Target, peptidase S1 from Alphaproteobacteria: MACPDYRLYGTEYSFSGQQAYQAIGFPVAAGGSSRLSSCGIRFLSDTGDGYVTQAPDFTFTINKLSGYQLEFRVESECDAVLVINTGDANWYYDDDDAGNIDPQIRLTRPSEGIYDVWIGTYDGKTCSARLIVETF

Starting nanobody: QVQLQESGGGLVQPGGSLRLSCTASESPYRIAFMGWYRQISGKERELVARISSNGVFIDYSDSVKGRFTITRDNTKNTVYLQMNSLKRGDTAVYYCNALIIVGRGLEDIWGQGTQVTVSS

The predicted pose of the binder on its target:
Amino acid sequence: MACPDYRLYGTEYSFSGQQAYQAIGFPVAAGGSSRLSSCGIRFLSDTGDGYVTQAPDFTFTINKLSGYQLEFRVESECDAVLVINTGDANWYYDDDDAGNIDPQIRLTRPSEGIYDVWIGTYDGKTCSARLIVETF
Amino acid sequence: QVQLQESGGGLVQPGGSLRLSCTASESPYRIAFMGWYRQISGKERELVARISSNGVFIDYSDSVKGRFTITRDNTKNTVYLQMNSLKRGDTAVYYCNALIIVGRGLEDIWGQGTQVTVSS
């Protein structure tokens, strides 16, 4: 039983806070077989369950974030979950349990560095999704 | 330790062209961006152009848009800056820069600088 591991690399992209101001979209297949509740992860945001891959779906390198807030959100037809490990090695989680609101994590003082992102599903099935990265 | 080898500067008349190149040494560190900053005499070092490692994201300062083009040859770990329609205001020391990934953080690596002089 593998757990999400931020030391592994997902698909790599590098961009600045200004470049994400126009919102950048990334198609992805949400899913995986690693159950979050079995992994002993302490999230700084909401706590929940779901299934992700061991490697991140994306590994972002983001700089020039001073003065921006940084948001990751998922658009999908399924019960998606969003997991992030930041440059400070902190874990964040969100799901879509707030009605019609897709998973969203917004960081008010984002640090520059590596952001590993997993897009999973609550039930462990695979579905098509779109990750949106946007600064404000 | 990444080292940057620069070439290409010199003296050119207004309206002329120069091409800068910068090669990063082989290294276990991954590079997020490579590009150029410049320092005009009496001013702070400023971004000129940079390109992400996979070429997808490119950034130019407003003062050079439409005149300068940055490109990357990943087989040689090399970036090029084509500088066209040069103006006297482009006179500066141009520094190659690489933003490298160290652990989960970022570090700037700088070249030694290349003088570009635009004068009649």
């Amino acid at each position: 039983m593998a757990c999400p591991d931020y030391r592994l690399y997902g698909t790599e992209y590098s961009f600045s806070g200004q470049q994400a101001y126009q919102a950048i979209g990334f198609p992805v297949a949400a899913g995986g077989s690693s159950r979050l509740s079995s992994c002993g992860i302490r999230f700084l945001s909401d706590t929940g369950d779901g299934y992700v891959t061991q490697a991140p779906d994306f590994t972002f390198t983001i700089n020039k974030l001073s003065g921006y807030q940084l948001e990751f959100r998922v658009e999908s037809e399924c019960d998606a979950v969003l997991v992030i490990n930041t440059g400070d090695a902190n874990w964040y989680y969100d799901d879509d349990d707030a009605g019609n609101i897709d998973p969203q994590i917004r960081l008010t003082r984002p640090s520059e560095g590596i952001y590993d992102v997993w897009i999973g599903t609550y039930d462990g099935k695979t579905c098509s999704a779109r990750l949106i990265v946007e600064t404000f | 330790q990444v080292q940057l080898q620069e070439s290409g500067g010199g003296l050119v008349q207004p309206g002329g062209s120069l091409r800068l190149s910068c090669t990063a040494s082989e290294s276990p560190y991954r590079i997020a961006f490579m590009g150029w900053y410049r320092q005009i005499s009496g001013k702070e070092r400023e971004l000129v152009a940079r390109i992400s490692s996979n070429g997808v994201f490119i950034d130019y300062s407003d003062s050079v848009k439409g005149r300068f083009t940055i490109t990357r040859d990943n087989t040689k770990n090399t970036v090029y800056l084509q500088m066209n329609s040069l103006k006297r205001g482009d006179t500066a020391v141009y520094y190659c820069n690489a933003l490298i990934i160290v652990g989960r953080g970022l570090e700037d690596i700088w070249g030694q600088g290349t003088q570009v002089t635009v004068s009649s």

The target site spans strands carrying Glu12 to Ser16, Ile24, Thr61 to Asn63, Asn85 and Gly113 to Asp116, helical Gln18 and Gln19, and loops carrying Tyr9, Lys64 and Asp88. Both chains are numbered sequentially, without antibody numbering. All structures and binding outcomes here are computed; none is measured. Each mutant edits the parent, the best nanobody so far.

Problem. Is F33L+L106F predicted to favour binding or disfavour it?

Solution. It strongly disfavours it. In the parent, Phe33 of CDR1 lies against target Ser14 and Phe15, and Leu106 of CDR3 against target Thr61, Asn63 and Gly113. The mutant has no reliable pose. A ring at 106 may be too bulky, though either edit could be responsible.

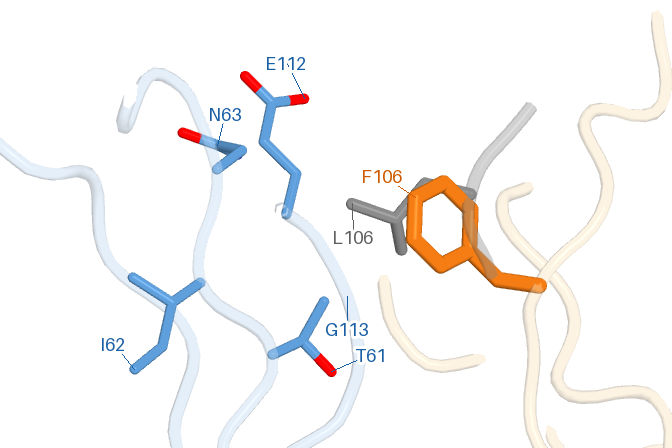
L106F near target Thr61, Asn63 and Gly113, with the old side chain gray, the new one orange and target residues blue. The close-ups each come from a single predicted structure, whose polar contacts are dashed; a bond that most other predictions lack is treated as absent in the text.

Problem. Label R50Q+D59L as a predicted gain, loss or neutral change in binding.

Solution. Gain, and it becomes the parent. In CDR2, Gln50 keeps arginine's hydrogen bond to target Asn63, while Leu59 packs against target Gln19, which aspartate only grazed. Binder Phe33 now reaches target Asn63 and framework Tyr37 bonds to target Lys64, although binder Arg104 loses a bond to target Ile114. Removing a positive charge near Lys64 may help.

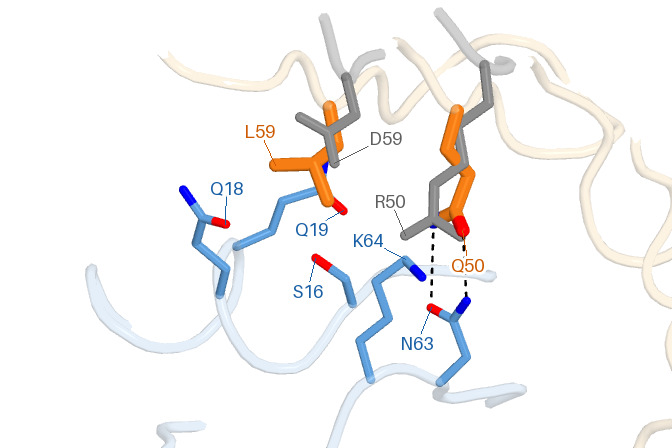
R50Q+D59L near target Gln19, Asn63 and Lys64.

Problem. Does L99I+L106Y retain, exceed or fall short of the parent's modelled binding?

Solution. It falls far short, with no dependable pose. Both CDR3 leucines rested against target Asn63. Isoleucine branches closer to the backbone and tyrosine adds another large ring at 106, so either might disturb the fit.

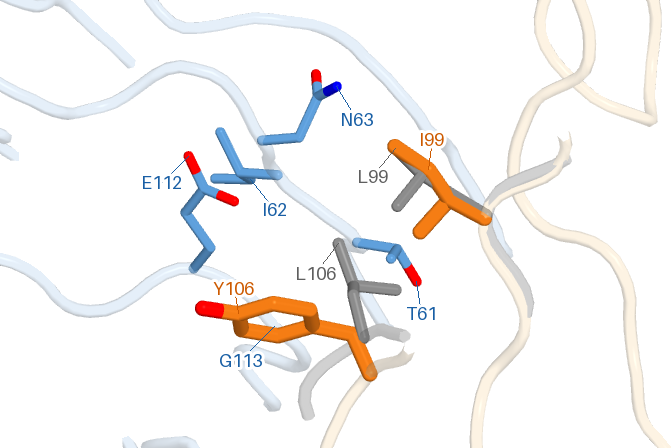
L99I+L106Y laid onto the parent's pose, near target Thr61, Asn63 and Gly113.

Problem. Is predicted binding impaired by F33D+G105K?

Solution. Not at all; it is enhanced, and both edits carry forward. Asp33 replaces the ring's packing with hydrogen bonds to target Ser14 and Asn63. Gly105 hardly met the target, whereas Lys105 forms a salt bridge with target Asp88. Binder Ser53 also bonds to Ser14, while binder Phe57 and Ile58 lose contacts with target Gln19. Both edits plausibly suit their polar neighbours, so the credit cannot be divided.

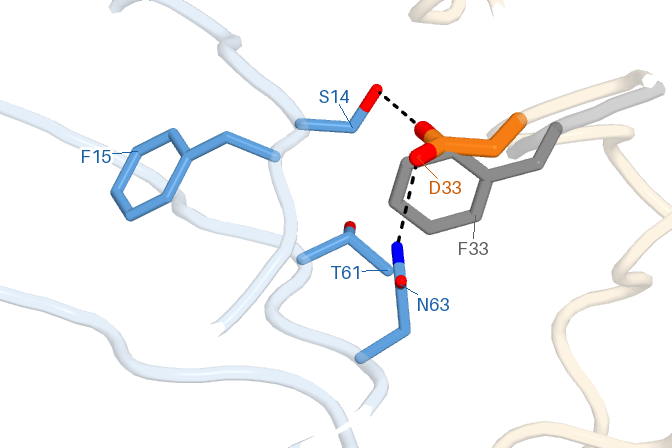
F33D near target Ser14, Phe15, Thr61 and Asn63.

Problem. Is F57E+I58L expected to bind worse than the parent?

Solution. Yes, much worse, and its placement is uncertain. In CDR2, Ile58 only skimmed target Gln19, but Phe57 covered target Tyr13, Phe15 and Ile24. Putting a charge on that hydrophobic patch is the likelier cost.

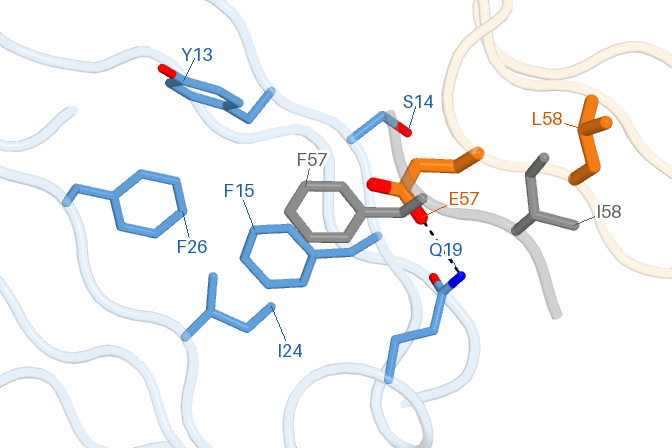
F57E+I58L near target Tyr13, Phe15, Gln19 and Ile24.

Problem. Does Q50R+F57S favour or disfavour binding in the model?

Solution. It heavily disfavours it, leaving no trustworthy pose. Serine is probably too small to cover Phe57's hydrophobic patch. Arginine could bond to target Asn63 in the starting design, as Gln50 does now, but it restores positive charge near target Lys64.

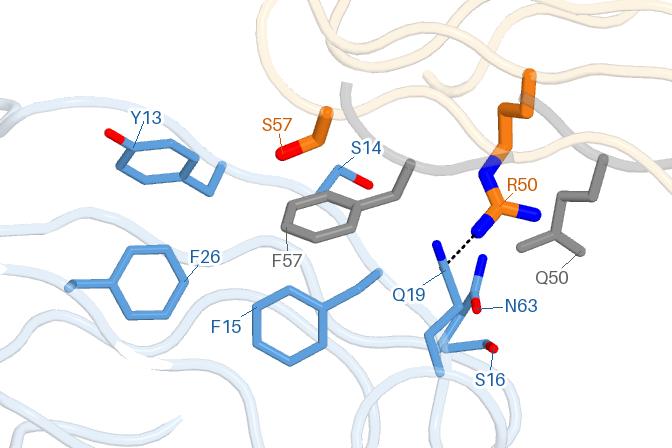
Q50R+F57S near target Tyr13, Phe15 and Asn63.

Problem. Classify the computed binding of L99Q+R104K as gain, loss or neutral.

Solution. A large loss. Yet Gln99 keeps leucine's packing on target Asn63 and adds a hydrogen bond. In CDR3, Lys104 preserves most of arginine's network, including bonds to target Asn85, Thr86 and Ile114 and the salt bridge to Asp116, though not the bond to Tyr6. Binder Gln50 switches from Asn63 to target Lys64, and binder Ser53 releases target Ser14. These shifts do not clearly explain so large a drop.

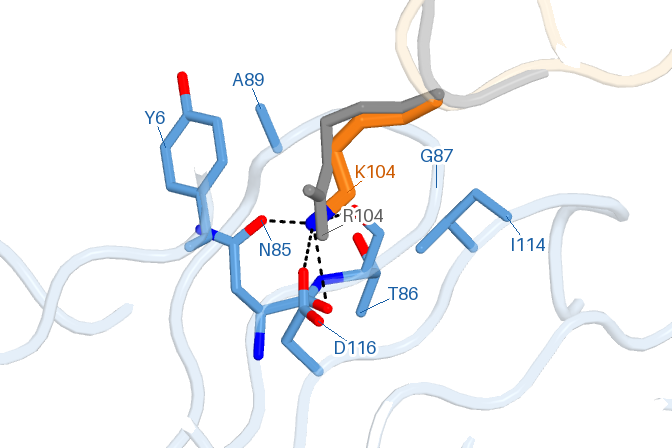
R104K near target Tyr6, Asn85, Thr86, Ile114 and Asp116.

Problem. Determine whether D33F+Q50R is predicted to match, exceed or fall short of the parent's binding.

Solution. It falls well short, without a settled pose. These reversions remove Asp33's bonds to target Ser14 and Asn63 and replace Gln50, another partner of Asn63. Both residues were accommodated in the starting design, so their effect seems to depend on context.

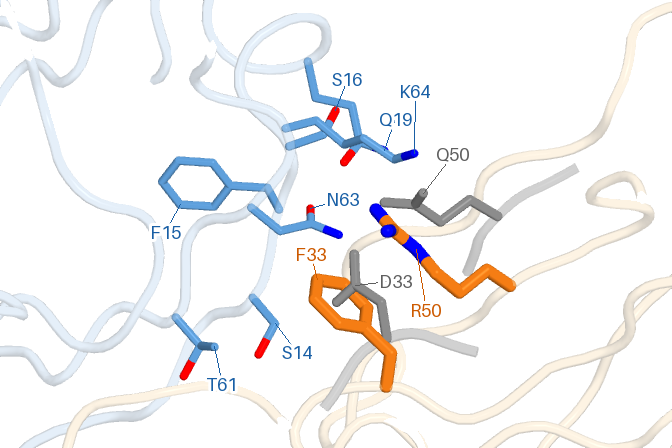
D33F+Q50R near target Ser14, Asn63 and Lys64.

Problem. Does R30D+L59D impair modelled binding?

Solution. Yes, it does. Arg30 of CDR1 packed and hydrogen-bonded with target Tyr9 and formed a salt bridge with target Glu12. Asp30 merely brushes Tyr9 and may repel Glu12. Asp59 gives up leucine's packing on target Gln18 and Gln19. A new bond from binder Gln50 to target Lys64 evidently does not compensate.

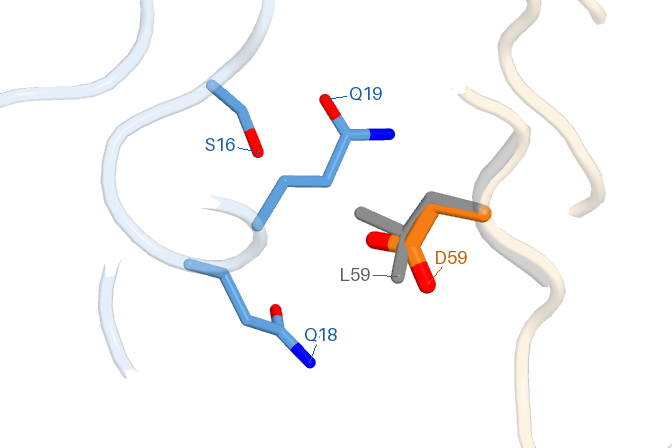
L59D near target Ser16, Gln18 and Gln19.

Problem. Is Q50N+L59Q a worse predicted binder than the parent?

Solution. Yes, worse. Asn50, one carbon shorter than glutamine, loses the bond to target Asn63 and finds no steady partner, suggesting that reach matters. Gln59 only grazes target Gln18 and Gln19, where leucine packed.

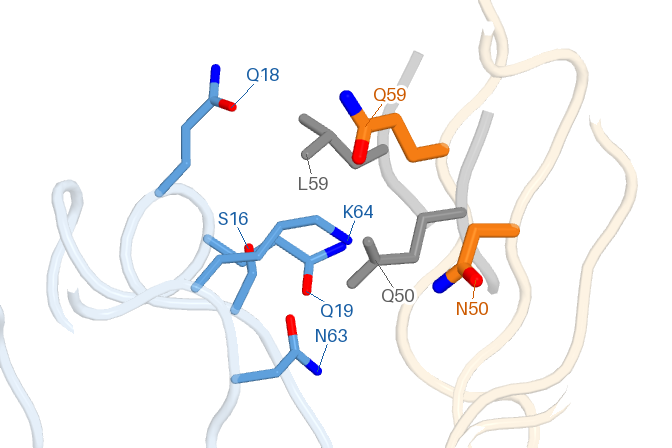
Q50N+L59Q near target Gln18, Gln19 and Asn63.

Problem. Is L59D+L99M expected to favour or disfavour binding?

Solution. It favours it, giving a new parent. Asp59 again sheds the packing on target Gln18 and Gln19, and binder Gln50 again bonds to target Lys64. Met99 contacts target Asn63 as leucine did, and its flexible chain may fit better. Since L59D is compatible with a gain, R30D looks like the main cost in the earlier pairing.

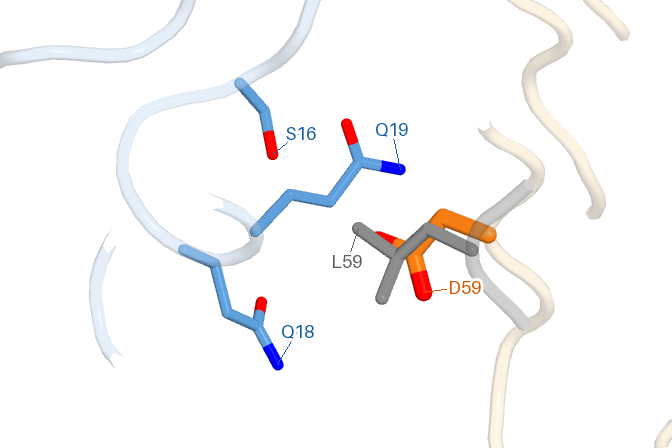
L59D beside target Ser16, Gln18 and Gln19.

Problem. Label N54V+F57R as gain, loss or neutral for predicted binding.

Solution. A severe loss, with no credible pose. Asn54 of CDR2 had little contact with target Glu12 and Tyr13, whereas Phe57 packed against target Phe15, Gln19 and Ile24. A positive charge seems no more welcome there than a negative one.

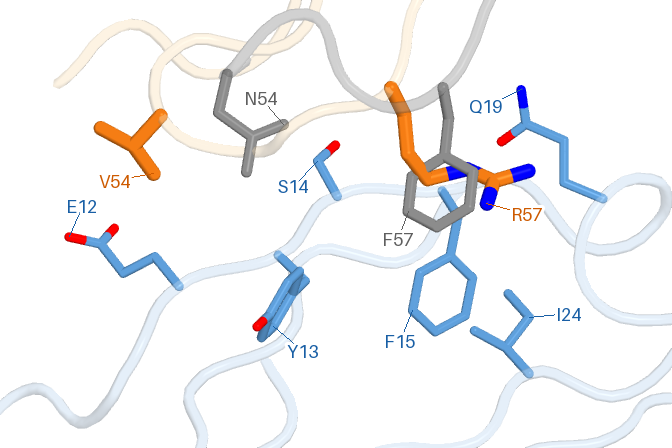
N54V+F57R near target Glu12, Tyr13, Phe15 and Ile24.

Problem. Does R104T+L106A retain, exceed or fall short of the parent's computed binding?

Solution. It falls far short and cannot be placed reliably. Threonine lacks the length and charge with which Arg104 engaged target Asn85, Thr86 and Asp116. Alanine probably leaves a gap where Leu106 met target Thr61, Asn63 and Gly113.

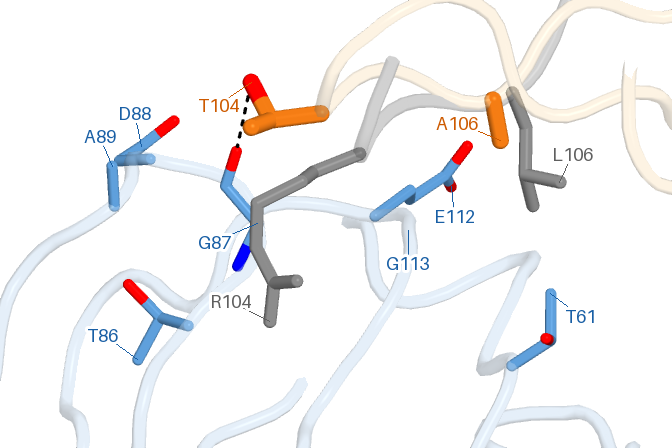
R104T+L106A near target Thr61, Thr86, Gly87 and Gly113.

Problem. Is binding predicted to be impaired by V56I+L106I?

Solution. No, it is enhanced, and this mutant becomes the parent. In CDR2, Val56 had no steady contact, but the larger Ile56 reaches target Tyr13. Ile106 keeps leucine's contacts and adds target Glu112. Either modest extension of the packing could account for the gain.

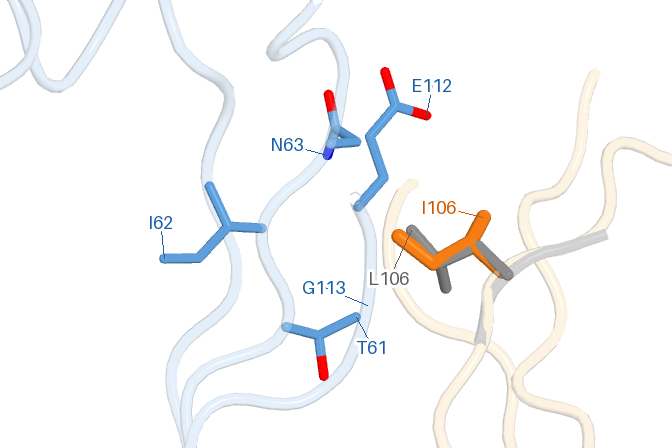
L106I near target Thr61, Asn63, Glu112 and Gly113.

Problem. Is S52L+F57N worse than the parent at binding in the model?

Solution. Yes, far worse, with no convincing pose. In CDR2, Ser52 lightly touched target Ser14, and leucine may crowd that spot. Small, polar Asn57 is probably a poor substitute for the ring on target Phe15 and Ile24.

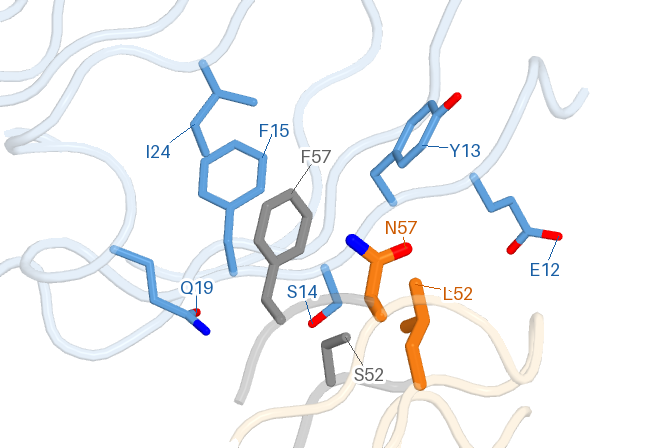
S52L+F57N near target Ser14, Phe15 and Ile24.

Problem. Does D33Y+F57L favour or disfavour predicted binding?

Solution. It greatly disfavours it, and the pose is unresolved. Tyr33 puts a bulky ring where aspartate bonded to target Ser14 and Asn63. Leu57 stays hydrophobic but lacks the flat face that met target Phe15. Either change could be costly.

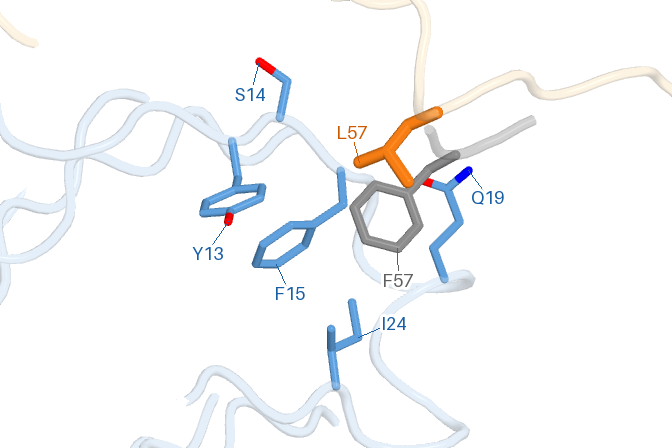
F57L near target Tyr13, Phe15, Gln19 and Ile24.

Problem. Call D33E+F57W a gain, a loss or neutral for modelled binding.

Solution. A large loss, again without a reliable pose. Glu33 keeps its charge but may overreach target Ser14 and Asn63. Trp57 stays aromatic but may be too large against target Phe15, Gln19 and Ile24. Preserving chemical class is apparently not enough at one or both positions.

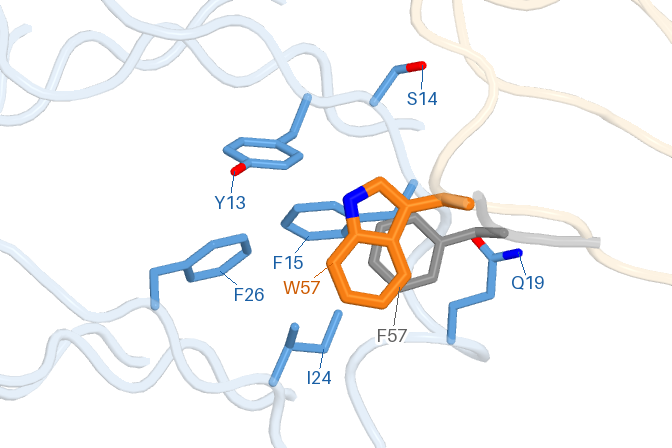
F57W near target Tyr13, Phe15, Gln19 and Ile24.

The best design carries F33D+R50Q+V56I+L99M+G105K+L106I, with position 59 back at aspartate. It has a confidently modelled interface and is predicted to bind far better than the start.

Final nanobody: QVQLQESGGGLVQPGGSLRLSCTASESPYRIADMGWYRQISGKERELVAQISSNGIFIDYSDSVKGRFTITRDNTKNTVYLQMNSLKRGDTAVYYCNAMIIVGRKIEDIWGQGTQVTVSS

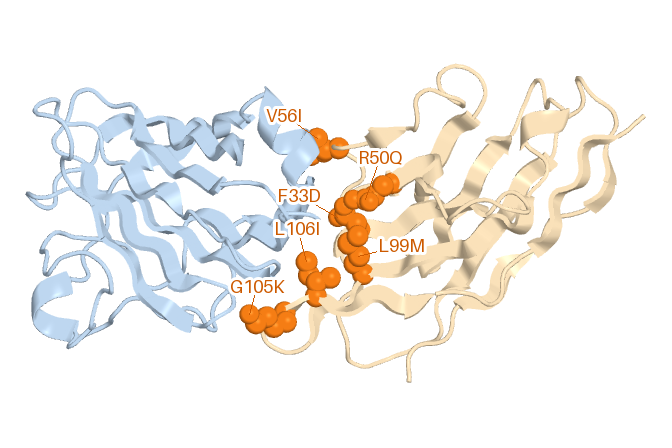
The final complex, with the target pale blue, the binder pale orange and side chains that differ from the start as orange spheres.

The predictions favour a binder that meets the target's polar Ser14, Asn63 and Lys64 with Asp33, Tyr37, Gln50 and Ser53. They favour positive charges opposite the target's acids: Arg30 at Glu12, Arg104 at Asp116 and Lys105 at Asp88. For packing, they favour Ile56 and Phe57 on the patch formed by target Tyr13, Phe15 and Ile24, and aliphatic Met99, Ile101 and Ile106 around target Thr61, Asn63 and Ile114. Binder position 59 need not pack.

They argue against replacing Phe57 or Arg104, an acid at 30, arginine or a shorter amide at 50, and rings or alanine at 106. Because every mutant pairs two edits, these preferences remain inferences about the individual positions.